Substitutions in an antibody Fv against the quinol monooxygenase YgiN

A largely helical surface that mixes charged side chains with small nonpolar ones poses an awkward chemical problem: a binder has to cover the nonpolar parts without stripping water from charges it cannot pair. The surface in this case belonged to the quinol monooxygenase YgiN from Flavobacteriaceae, and the binder was an antibody Fv. Every structure and every effect on binding was a computational call, and none was measured.

Target sequence: MKKSYLTLVVHILVKEEFREEIKAALLKLIGPTRGEEGNIAYDLHQDNENPNLFLFHEKWVNQDYLTKHSQSKHIAAYRVVSKDKLENVTAFKMTELTA

Starting design: VH: EVQLVQSGAEVKKPGESLKISCKGSGYSFTDYAIGWVRQMPGKGLEWMGDIFPDESLKYYSEKFKVQVTISADKSISTAYLQWSSLKASDTAMYYCARGEVLLGGAIDYWGQGTLVTVSS VL: DIVMTQTPLSLSVTPGQPASISCRSSQSLNSPSSDSFRHWYLQKPGQSPQLLIYEDKNRAEGVPDRFSGSGSGTDFTLKISRVEAEDVGVYYCMQYGPNRDTFGQGTKVEIK

Residues were numbered sequentially along each chain, not by an antibody scheme, and binder residues were labelled heavy or light. Each trial was built on and compared with the working design, the best so far.

Trial 1 combined heavy Asp50→Leu in CDR-H2 with light Tyr96→Trp in CDR-L3. Neither original residue had assignable contacts, because the starting design could not be placed reliably on the target. The predicted direction of binding was downward. Placement stayed uncertain, and the lost charge could not be separated from the enlarged ring.

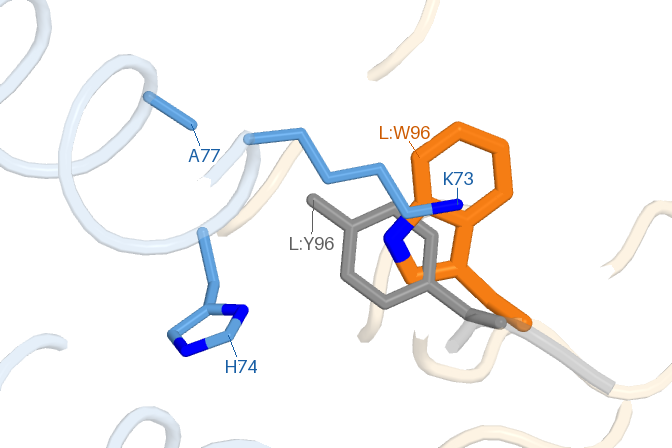
Light Tyr96→Trp, with the old side chain in gray, the new one in orange and target Lys73, His74 and Ala77 in blue. Here and below, any dashes link polar atoms that lie close in one sampled model; the discussion ignores those that don't recur across predictions.

Trial 2, heavy Gly104→Gln, added a polar side chain at a CDR-H3 position with no known partner. In the model, the variant looked like neither a better nor a worse binder than the working design. No defined interface emerged, and glycine stayed.

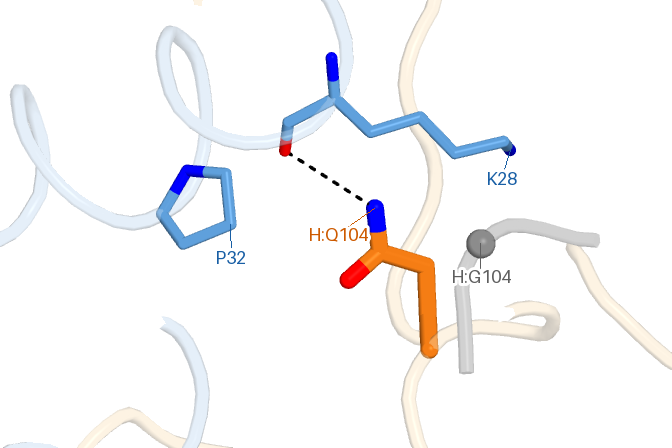
Heavy Gly104→Gln with target Lys28 and Pro32.

Trial 3, light Asn30→Glu, replaced a CDR-L1 amide of unknown contacts with an acid. Predicted binding was unchanged, tentatively. The charge found no dependable partner and was not kept.

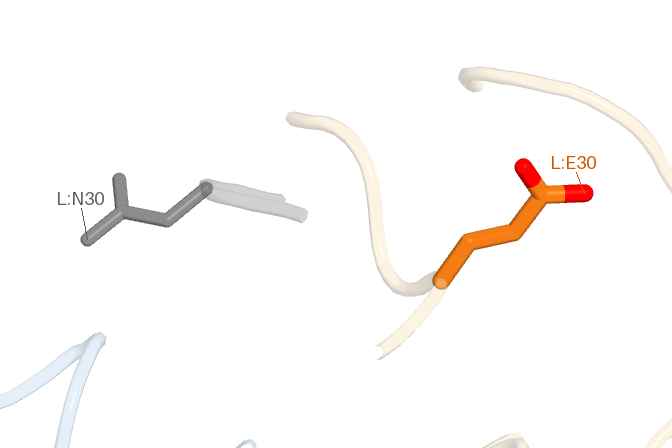
Light Asn30→Glu, overlaid, with no target residue close enough to draw.

Trial 4 evaluated heavy Phe52→Leu in CDR-H2, where the ring's contacts were unresolved. This binder was computed to bind more weakly than the working design. Leucine kept the nonpolar character, so ring size or shape may have mattered, though no reliable contacts confirmed it.

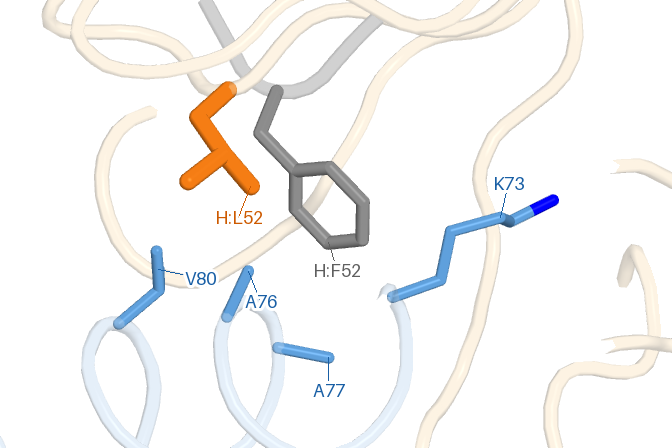
Heavy Phe52→Leu with target Lys73, Ala76, Ala77 and Val80.

Trial 5 paired heavy Phe52→Met with light Tyr96→Glu, removing two aromatic rings without established partners. The prediction was for a likely poorer binder than the working design. The complex remained ill defined, and either substitution could have been responsible.

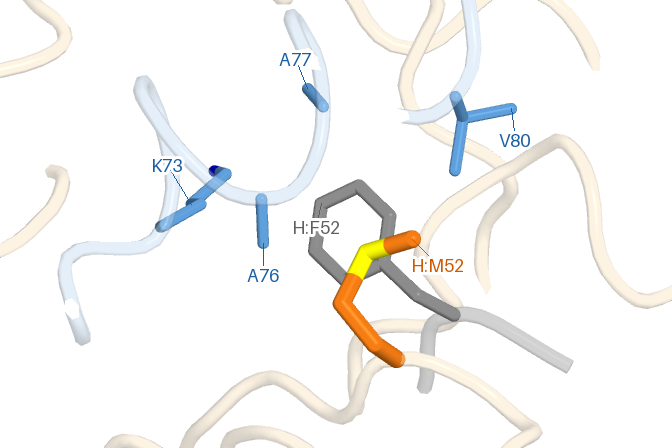
Heavy Phe52→Met with target Lys73, Ala76, Ala77 and Val80.

Trial 6 made light Ser31→Glu in CDR-L1, where serine had no assignable contact. Modelled binding moved in neither direction. As at light position 30, an acid seemed tolerated without helping, and it was not carried forward.

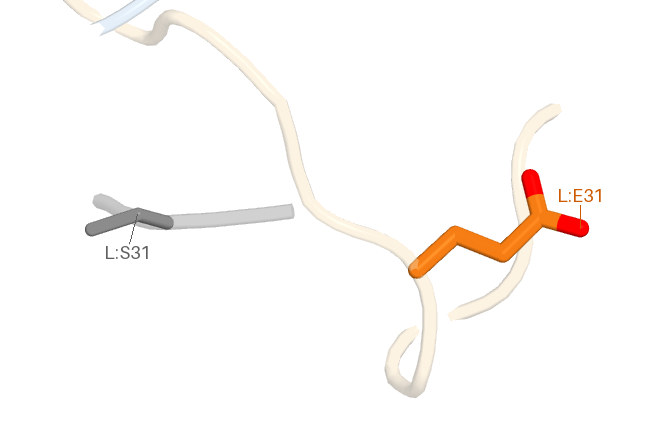
Light Ser31→Glu, overlaid, with no target residue in drawing range.

Trial 7 joined heavy Tyr32→Trp in CDR-H1 to light Asn30→Trp, both at positions with undetermined contacts. The modelled variant looked like a worse binder than the working design. The added aromatic bulk did not settle the Fv on the target, and the cause of the loss was unclear.

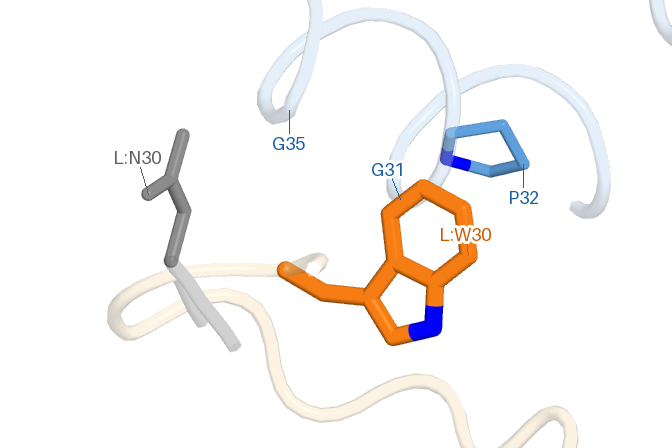
Light Asn30→Trp, overlaid, with target Gly31, Pro32 and Gly35.

Trial 8, light Asp101→His, replaced a CDR-L3 acid with no identified partner. Expected binding was reduced, tentatively. The negative charge may have been useful against a lysine-rich target, but the geometry was too uncertain to show this.

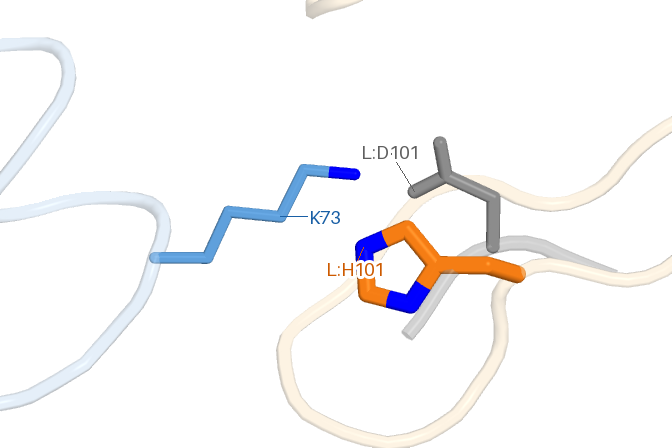
Light Asp101→His with target Lys73.

Trial 9 evaluated light Ser31→Arg together with light Glu55→Asn in CDR-L2; neither old residue had a trustworthy contact. This binder was predicted to bind more weakly than the working design. Both changes made the Fv more positive, a possible liability near target lysines, although no contacts explained the result.

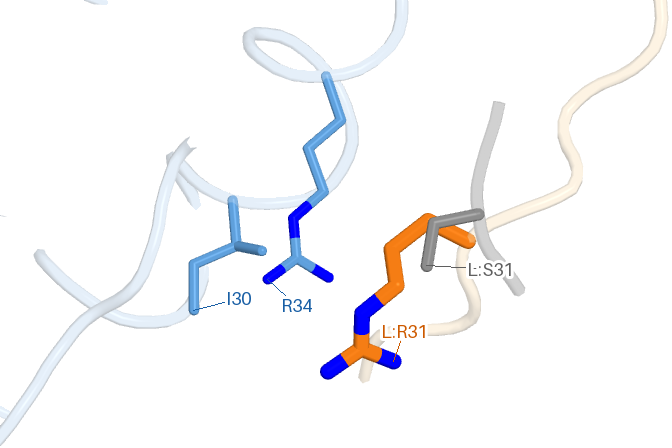
Light Ser31→Arg with target Ile30 and Arg34.

Trial 10, heavy Phe52→Glu, exchanged the still unplaced ring for a carboxylate. By computation, this was likely a poorer binder than the working design. No clear interface formed; as with leucine, losing the aromatic face was a plausible cost.

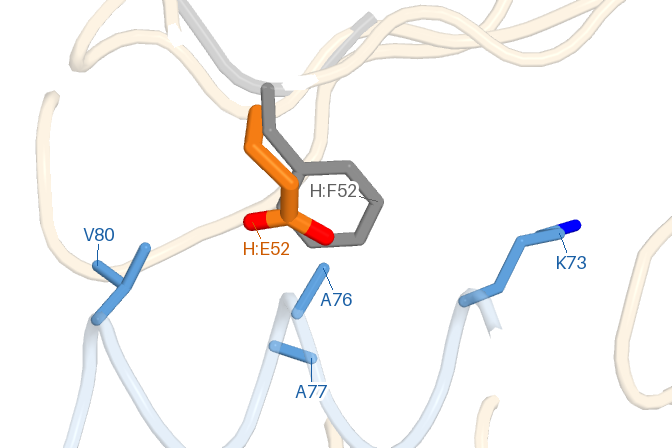
Heavy Phe52→Glu with target Lys73, Ala76, Ala77 and Val80.

Trial 11 made light Gly97→Asp in CDR-L3, at a glycine with no known target contact. Predicted binding went down. Contacts offered no explanation, though the loop may have needed glycine's backbone freedom.

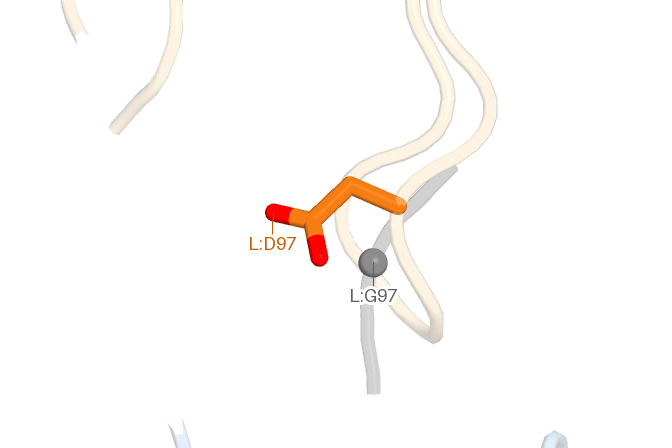
Light Gly97→Asp, with no target residue near enough to show.

Trial 12, heavy Phe52→Tyr, added a hydroxyl to a ring whose surroundings remained uncertain. The variant looked, in prediction, like a worse binder than the working design, and it too lacked a settled placement. Taken with leucine and glutamate, this suggested that the position preferred a side chain both aromatic and wholly nonpolar.

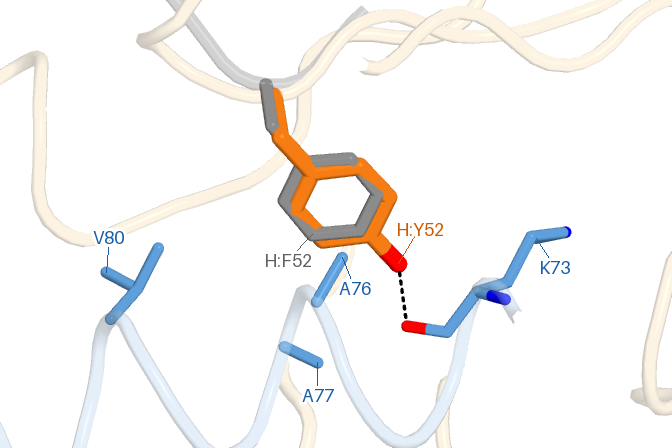
Heavy Phe52→Tyr with target Lys73, Ala76, Ala77 and Val80.

Trial 13 combined heavy Asp31→Glu in CDR-H1 with heavy Phe52→Arg, again without defined starting contacts. Computed binding was reduced, tentatively. That fitted a preference for phenylalanine, but the longer acid was not tested alone and the interface remained unresolved.

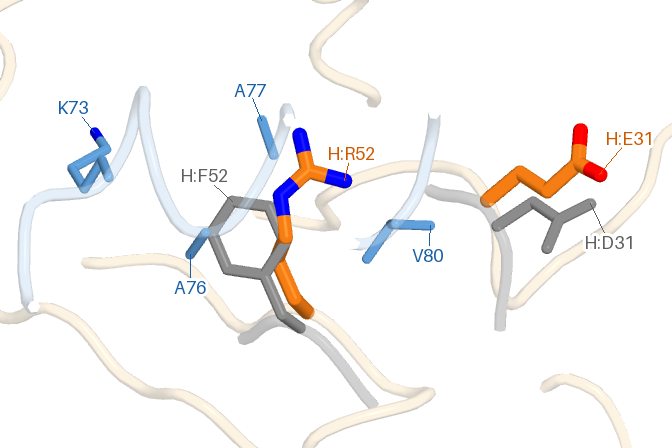
Heavy Phe52→Arg and Asp31→Glu with target Lys73, Ala76, Ala77 and Val80.

Trial 14 evaluated heavy Val101→Leu in CDR-H3, where valine had no assignable partner. This binder was predicted to bind far more strongly than the working design, and replaced it. The Fv now took a definite position, with heavy Leu101 against target Lys28, Ala77 and Tyr78. Leucine is one carbon longer and branches farther from the backbone, which probably let it reach nonpolar surface spanning two helical segments.

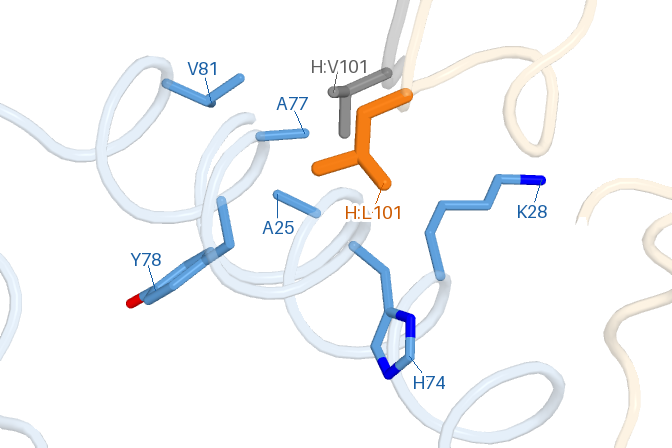
Heavy Val101→Leu with target Ala25, Lys28, His74, Ala77, Tyr78 and Val81.

Trial 15 paired heavy Gly105→Phe in CDR-H3 with light Phe37→Tyr in CDR-L1. The glycine had made no consistent contact, while light Phe37 had rested on target Pro32. The pair was predicted to give a likely better binder, and both entered the working design.

Heavy Phe105 lay against target Lys73, His74 and Ala77. Light Tyr37 kept the proline contact, leaned on target Lys28 and hydrogen-bonded to its backbone. Elsewhere, heavy Asp50 gained packing against target Lys73, heavy Leu101 reached target Ala25, and light Tyr96 gained a hydrogen bond to target His74, while light Pro98 lost its backbone hydrogen bond with target Lys73. Both the new ring and the new hydroxyl plausibly helped, but neither was isolated.

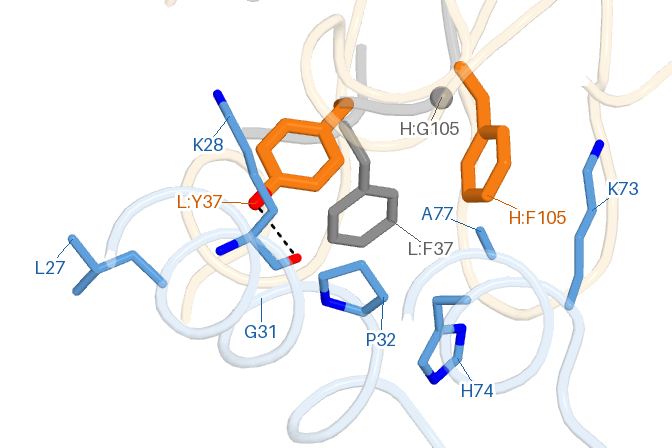
Light Phe37→Tyr and heavy Gly105→Phe with target residues including Lys28, Pro32, Lys73, His74 and Ala77.

Trial 16 made heavy Ala33→Phe in CDR-H1, where alanine had held no lasting contact with the target. The predicted direction of binding was upward, and the substitution joined the working design. The ring met target Lys73, and heavy Leu101 now also touched target Val81. Phenylalanine probably covered the lysine's hydrocarbon stem, which a methyl group was too short to do.

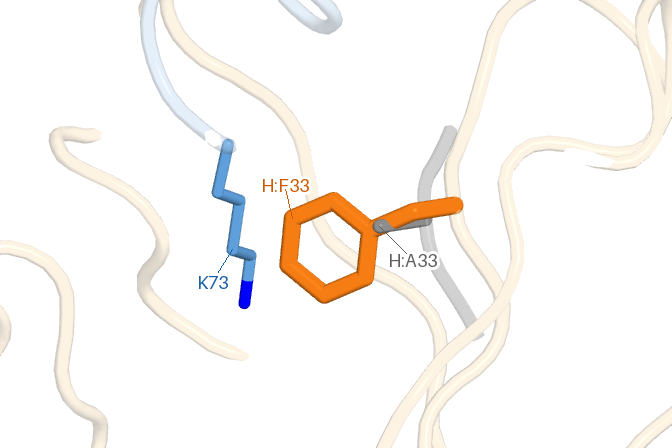
Heavy Ala33→Phe with target Lys73.

Trial 17 combined heavy Phe33→Asp with heavy Phe52→Lys. Both rings had contacted target Lys73, and heavy Phe52 had also covered target Ala76 and Ala77. The modelled variant looked like a far worse binder than the working design and was dropped.

Heavy Asp33 only grazed target Lys73, and heavy Lys52 retained just target Ala76. Heavy Asp54 lost its salt bridge to target Lys83, and heavy Tyr59 its packing against target Gln71 and Ala76. New contacts from heavy Asp31 to target Val80 and from heavy Leu57 to target Gln71 did not compensate. Trading two nonpolar faces for charges probably loosened this side of the interface, though each substitution's share was unknown.

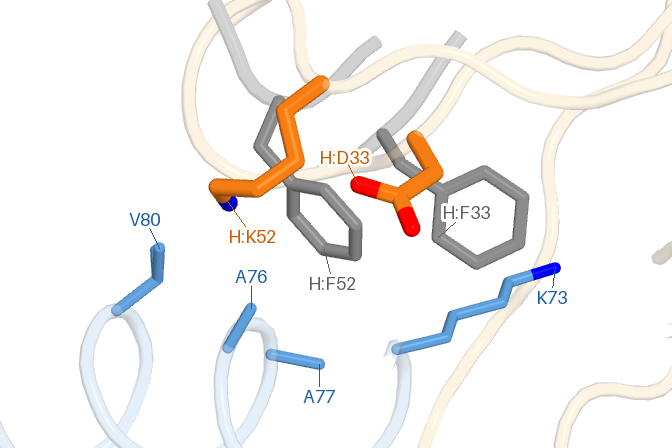
Heavy Phe52→Lys and Phe33→Asp with target Lys73, Ala76, Ala77 and Val80.

Trial 18 paired heavy Phe33→Trp with light Glu55→Lys. The phenylalanine had lain against target Lys73, and the glutamate had formed a salt bridge with target Lys28. Predicted binding was greatly reduced, and the working design stood. The variant could no longer be placed with confidence. The charge reversal may have repelled target Lys28, and tryptophan may have been too bulky, but the two effects could not be separated.

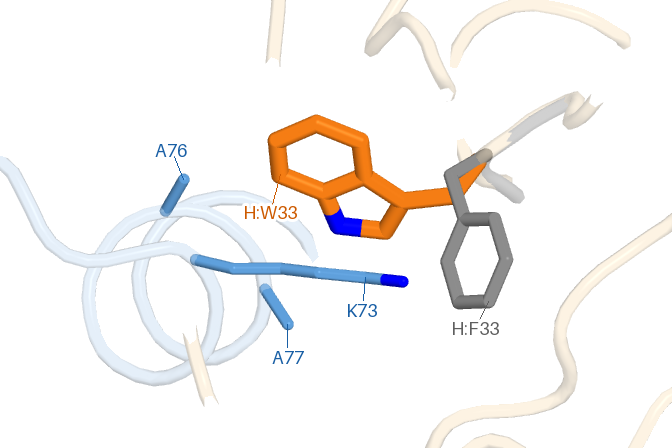
Heavy Phe33→Trp, overlaid on the earlier complex, with target Lys73, Ala76 and Ala77.

The best design overall came from trial 16. It carried heavy Ala33→Phe, Val101→Leu and Gly105→Phe with light Phe37→Tyr, and was predicted to bind far better than the start, through a confidently modelled interface.

Final design: VH: EVQLVQSGAEVKKPGESLKISCKGSGYSFTDYFIGWVRQMPGKGLEWMGDIFPDESLKYYSEKFKVQVTISADKSISTAYLQWSSLKASDTAMYYCARGELLLGFAIDYWGQGTLVTVSS VL: DIVMTQTPLSLSVTPGQPASISCRSSQSLNSPSSDSYRHWYLQKPGQSPQLLIYEDKNRAEGVPDRFSGSGSGTDFTLKISRVEAEDVGVYYCMQYGPNRDTFGQGTKVEIK

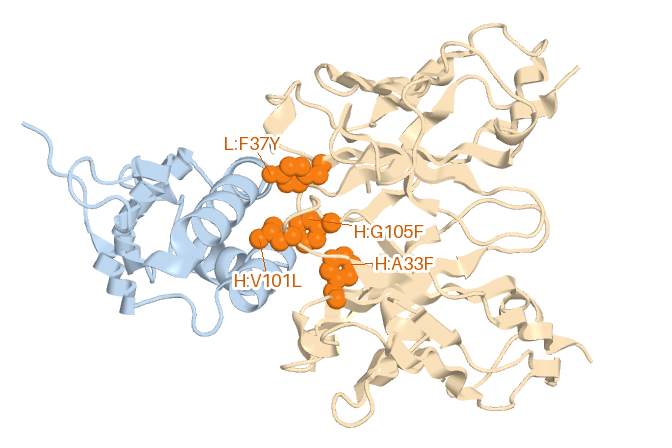
The final complex, with the target in pale blue, the binder in pale orange and the side chains changed from the start as orange spheres.

The predictions favored nonpolar coverage of the target's helices. Leucine at heavy 101, the clearest single gain, spanned target Ala25, Lys28, Ala77, Tyr78 and Val81, beside heavy Leu102 on target Ala24 and Ala25. They also favored surrounding target Lys73 with phenylalanines at heavy 33, 52 and 105, while heavy Asp50 and light Asp101 paired with its charge. Acids at light 55 and heavy 54 likewise met target Lys28 and Lys83, respectively. Tyrosines combined packing with hydrogen bonds: light 37 to the backbone of target Lys28, light 96 to target His74, and heavy 59 to the backbone of target Gln71 and Ser72.

The predictions disfavored replacing heavy Phe52, even with tyrosine, and giving up light Asp101 or light Gly97. On the weaker evidence of paired substitutions, they also argued against charge or extra bulk at heavy 33, against changing light Tyr96, and against removing the acids at heavy 50 and light 55.